# Side-chain swaps in a nanobody against a Synechococcus sulfotransferase

The target is a sulfotransferase family protein from Synechococcus sp. PROS-U-1.

Target sequence: MVYPDGSRIGRRGRSNAKNDPHFNTPAFIKHHATLKKIKDLIGADAFHAATKISSIRNPYDRCVSAFHFKGKKDLAECLRLKEEGGLAELKQQFAEFLSEDNYDGKGHFCFRSEMVIDEFIRMEDFANDLFMVLDALKVPVDVSTHIISSVPEFKKTDRSSSSLQLCDYYSAPTLELVNRRFADWFVWGNYKRCQSVNDLA

Starting nanobody, numbered sequentially along the chain: QVQLQESGGGLVQAGGSLRLSCAASGSTISDYYIGWYRQAPGKQRELVAVIRRERSYNADSVKGRFTISRDNAKNTVYLQMDSLRPEDTAVYYCNARRRRRGRERYWGQGTQVTVSS

Every structure and outcome here is a computed prediction, and none has been measured.

1. R55Y replaces a CDR2 arginine that lies against target F131 and V141, pairs with D135, and hydrogen-bonds to S144 and the V139 backbone. The complex is predicted to be much looser than with the starting design, our reference. The variant has no reliable pose, but losing the charge beside target D135 is a plausible cause.

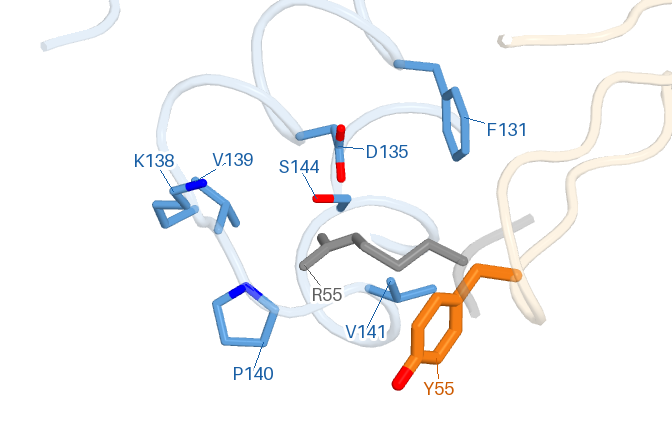
R55Y, with the old side chain gray, the new one orange, and target residues including F131, D135 and V141 blue. Only one of the repeated predictions is pictured each time, with dashes for its possible hydrogen bonds; only those that persist from model to model count as bonds in the text.

2. Y33I/R52Y/R97S/R105S removes the CDR1 tyrosine covering target F131, M132 and D135, plus three arginines that between them pair with target D135, D125 and D129. The set is expected to strongly disfavor complex formation. No dependable structure emerges, so no single swap can be blamed.

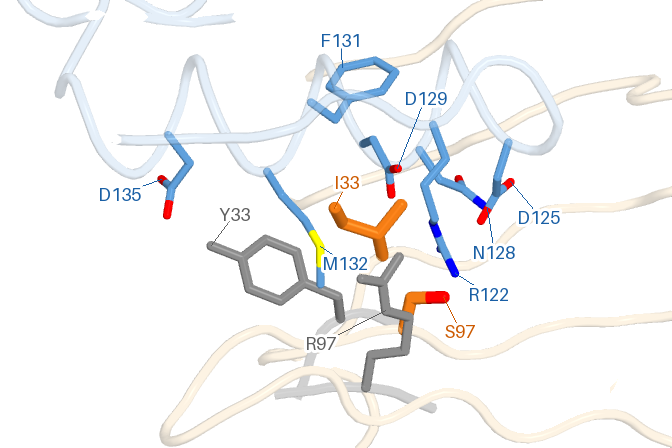
Y33I and R97S with target D125, D129, F131, M132 and D135.

3. Y33W/I51L/R103F enlarges that same tyrosine, alters a CDR2 residue grazing target F131, and replaces a CDR3 arginine resting on target N190. What this does, by prediction, is sharply reduce binding. The placement is uncertain, though tryptophan may be too bulky to reproduce the tyrosine's hydrogen bond to target D135.

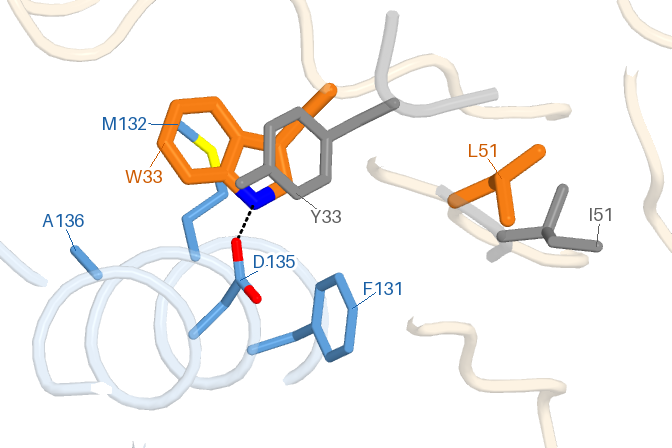
Y33W and I51L with target F131, M132 and D135.

4. I51D/R52N/S56R/R103L changes two residues skimming target F131, along with the arginines contacting target D135 and N190. The modelled complex is far looser, with no settled pose. Adding an acid and removing an arginine near target D135 may be electrostatically costly.

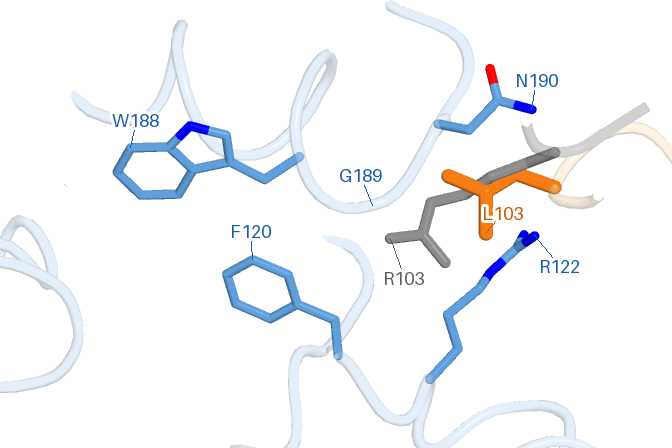
R103L with target F120, R122, W188 and N190.

5. V50K/R97L/R103N replaces the CDR2 valine on target F131, the arginine bridging target D125 and D129, and the one on target N190. These swaps are predicted to weigh heavily against complex formation. The new contacts are unclear, but lysine probably suits the valine's nonpolar site poorly.

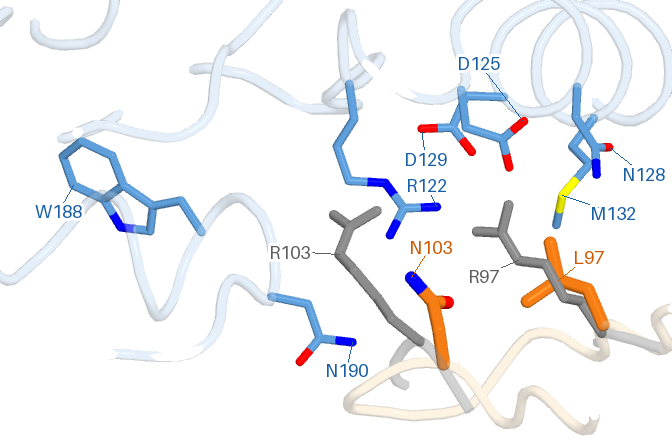
R97L and R103N with target R122, D125, D129 and N190.

6. S30E/R55K/R97N/R105S changes a CDR1 serine with no lasting contact, the arginine between target F131 and D135, and two CDR3 arginines that reach target D125 but sit near R122. The computed effect is to boost binding, and this variant becomes the reference. Binder K55 keeps the bridge to target D135, N97 rests on target M132, and E30 and S105 make no steady contact. Binder R103 now pairs with target D129. Less repulsion from target R122 may explain the gain, though no swap is isolated.

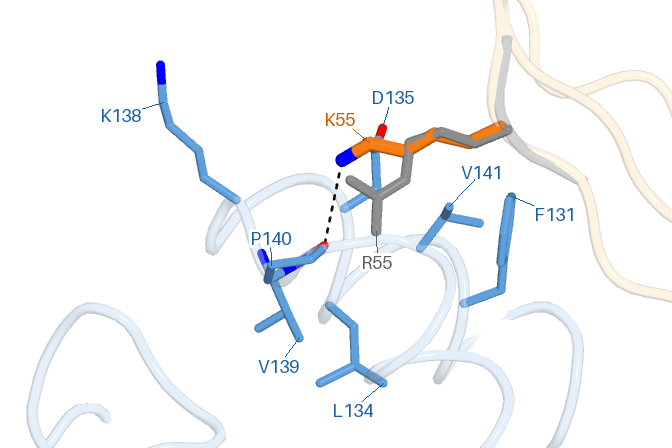
R55K with target F131, D135, V139 and V141.

7. Y33N/S56T/Y57R/N97E replaces both tyrosines on target F131, a peripheral CDR2 serine, and the asparagine on target M132. The complex is expected to be much looser than with the reference. Without a trustworthy pose, my guess is that target F131 loses its aromatic cover.

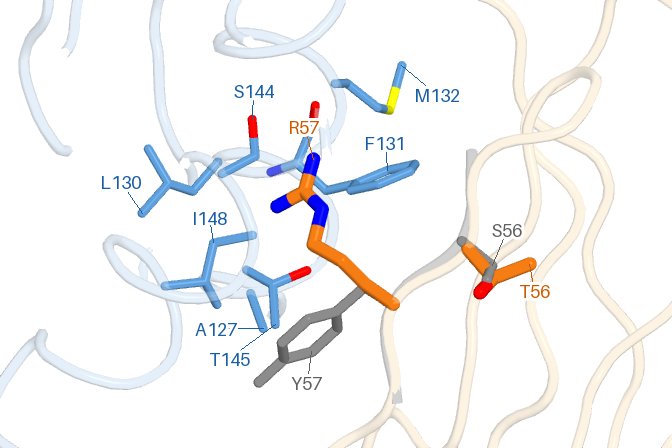
Y57R and S56T with target F131, T145 and I148.

8. V50T/K55R/N97R/R99N alters two residues on target F131 and two on M132, including the arginine paired with target E119. In the model this greatly disfavors complex formation. Binder T50 hydrogen-bonds to target N128, and binder R100 takes over the bridge to target E119. Binder R97 regains its acidic partners but again approaches target R122. That repulsion, or a polar threonine against target F131, may outweigh the new bonds.

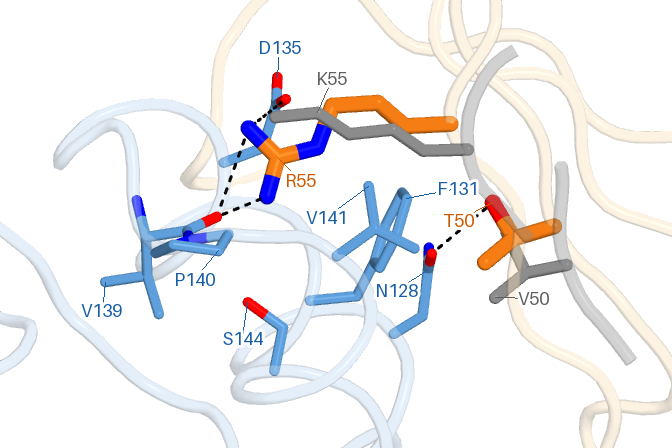
K55R and V50T with target N128, F131 and D135.

9. K55R/N97E/R101K changes the lysine paired with target D135, the asparagine on target M132, and a free CDR3 arginine. What it does is cut predicted binding steeply. No clear pose results, but two swaps are conservative, so I suspect the glutamate, which could face target D125 and D129.

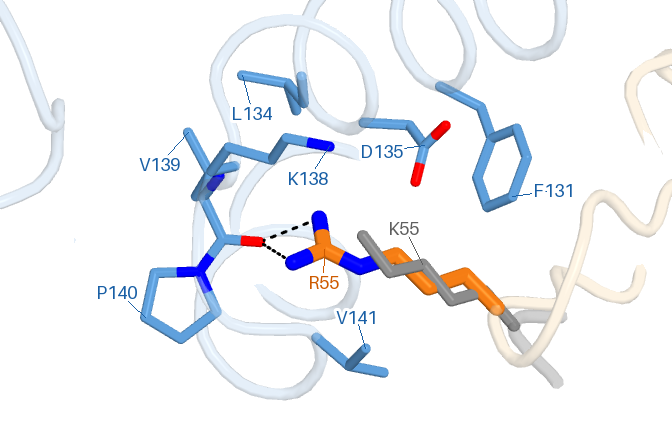
K55R with target F131, D135 and V139.

10. V50I/Y57H/N97P swaps the valine on target F131, the CDR2 tyrosine spanning target F131, T145 and I148, and the asparagine on target M132. The predicted complex is far looser and its geometry uncertain. Proline may distort the base of CDR3, and histidine offers less nonpolar surface.

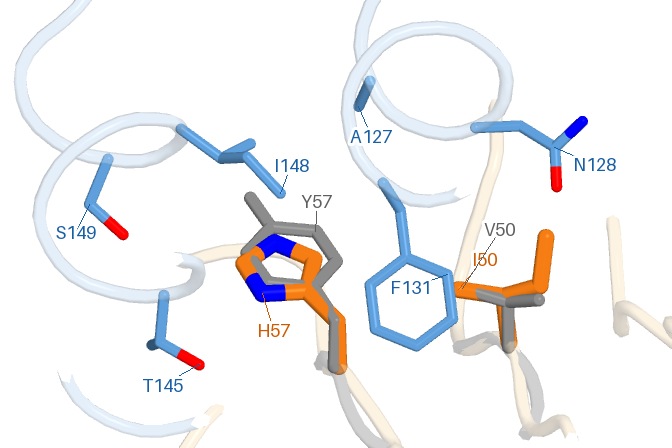
Y57H and V50I with target F131, T145 and I148.

11. Y33F/Y57A/R103Y changes both tyrosines on target F131 and the arginine paired with target D129. The combination is computed to strongly disfavor association. The nanobody cannot be placed reliably, but phenylalanine lacks the hydroxyl for target D135, and alanine probably falls short of I148.

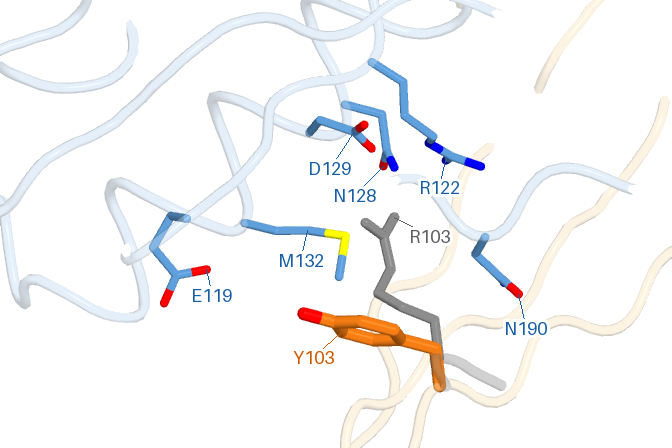
R103Y with target R122, D129 and M132.

12. Y33T/R52Y/S56F/Y57Q replaces the same tyrosines, an arginine bridging to target D135, and the serine brushing target V141 and T145. The upshot is a large drop in predicted binding, without a convincing pose. Rings added at binder positions 52 and 56 apparently cannot stand in for those removed.

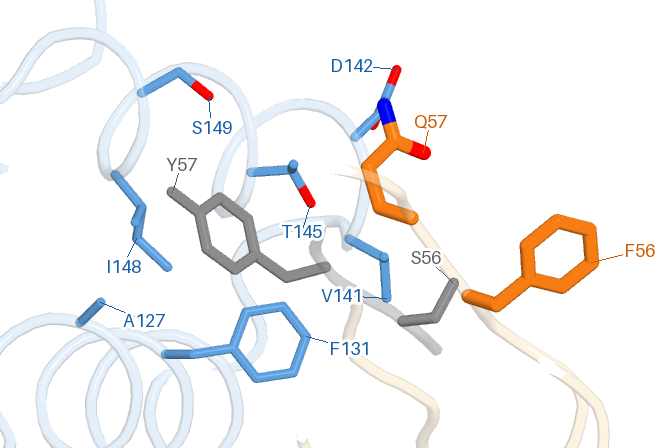
Y57Q and S56F with target F131, V141, T145 and I148.

13. V50L/S56N/Y57F makes mild changes to three CDR2 residues around target F131. The complex is predicted to be much looser than with the reference. Binder L50 and F57 retain their target partners, L50 adds target N128, and binder K55 slips off target F131. These small shifts do not explain so large a loss.

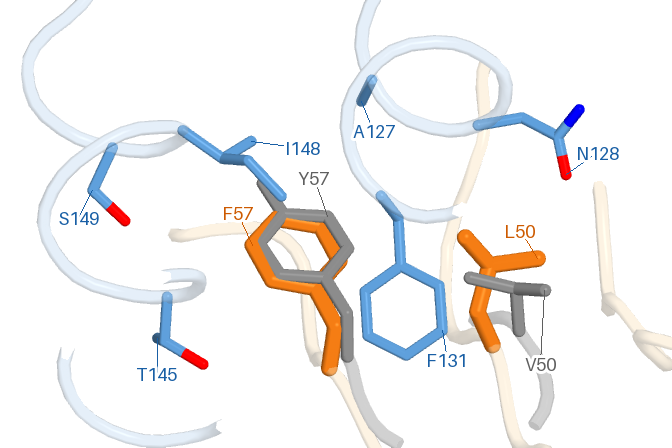
Y57F and V50L with target N128, F131, T145 and I148.

14. K55R/R100G/G102Y changes the lysine on target D135, an unengaged CDR3 arginine, and a glycine whose backbone bonds to target N190. This is expected to leave complex formation essentially unaffected, so the reference stays. Binder R55 keeps the salt bridge and reaches target S144, while binder Y102 meets target V187. Either basic residue seems acceptable at position 55.

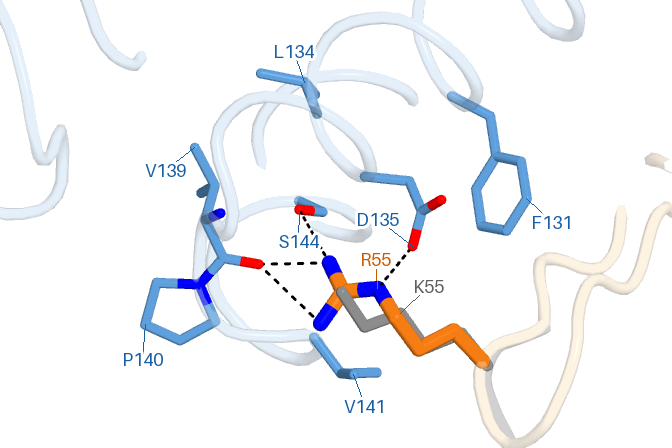
K55R with target F131, D135, V141 and S144.

15. Y33S/V50M/G102Q replaces a tyrosine and a valine on target F131, plus the glycine bonded to target N190. What the swaps do in the model is greatly reduce binding. The arrangement is unresolved, but serine probably leaves target F131 and M132 poorly covered.

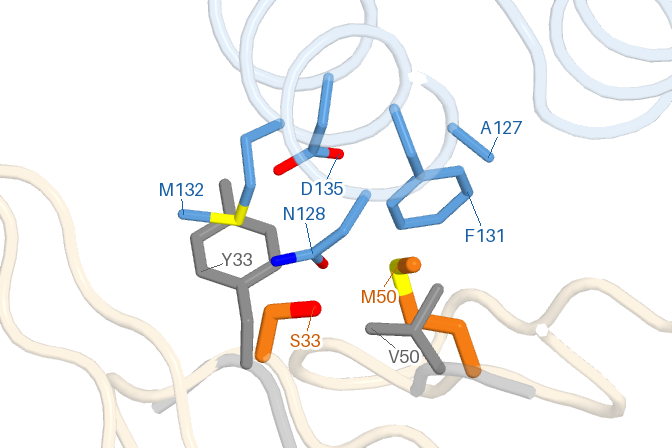
Y33S and V50M with target F131, M132 and D135.

16. R53D/R100G/R103I removes two arginines without steady contacts and a third that pairs with target D129 and touches M132, close to R122. The complex is predicted to be tighter, and this variant becomes the reference. Binder D53 and G100 stay free, while I103 nestles against target F120 and R122 and bonds backbone to backbone with W188. Binder R52 loses its bridge to target D135. Trading like-charge repulsion for nonpolar packing plausibly helps, although the three swaps are not separated.

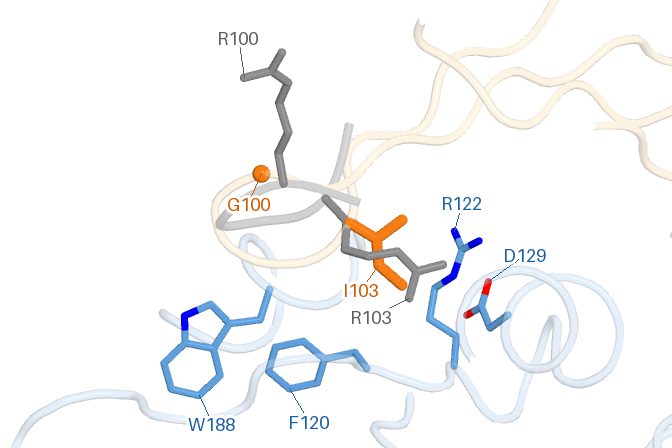
R103I and R100G with target F120, R122, D129 and W188.

17. R99I replaces a CDR3 arginine that pairs with target E119 and hydrogen-bonds to the M132 backbone. The swap is predicted to favor complex formation and is carried forward. Binder I99 lies against target E119 and M132, binder Y33 gains a hydrogen bond to the target M132 backbone, and framework Y37 gains one to target N128. Compact nonpolar packing seems worth more here than the salt bridge.

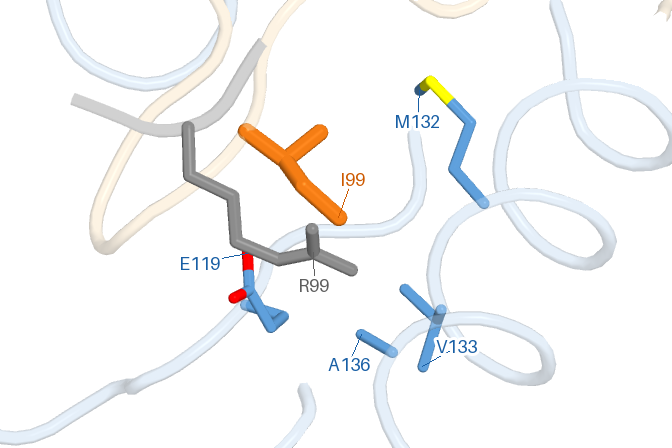
R99I with target E119, M132, V133 and A136.

The best design is variant 17, which carries S30E/R53D/R55K/R97N/R99I/R100G/R103I/R105S and is predicted to bind far better than the start.

Final sequence: QVQLQESGGGLVQAGGSLRLSCAASGSTIEDYYIGWYRQAPGKQRELVAVIRDEKSYNADSVKGRFTISRDNAKNTVYLQMDSLRPEDTAVYYCNANRIGRGIESYWGQGTQVTVSS

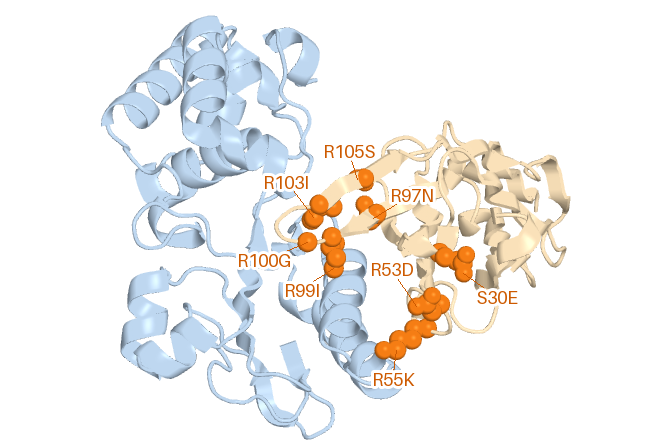
The final complex, with the target pale blue, the binder pale orange, and side chains that differ from the start as orange spheres.

The predictions favor a binder that surrounds target F131 with tyrosines at 33 and 57 and a valine at 50, and offers target D135 a lysine or arginine at 55. Framework Y37 and L47, never varied, cover target D125, A127 and N128.

In CDR3 they favor fewer arginines, especially near target R122. That means small neutral residues at 97 and 105, isoleucine at 99 against target E119 and M132, and isoleucine at 103 against target F120. In the final model, the backbones of binder G100 and R101 also tie the loop to target E119 and D118.

The predictions argue against losing the positive charge at binder position 55, putting glutamate or proline at 97, or disturbing 33, 50 and 57, even conservatively. Only R55Y and R99I are tested alone, so the other preferences are inferred from combined swaps.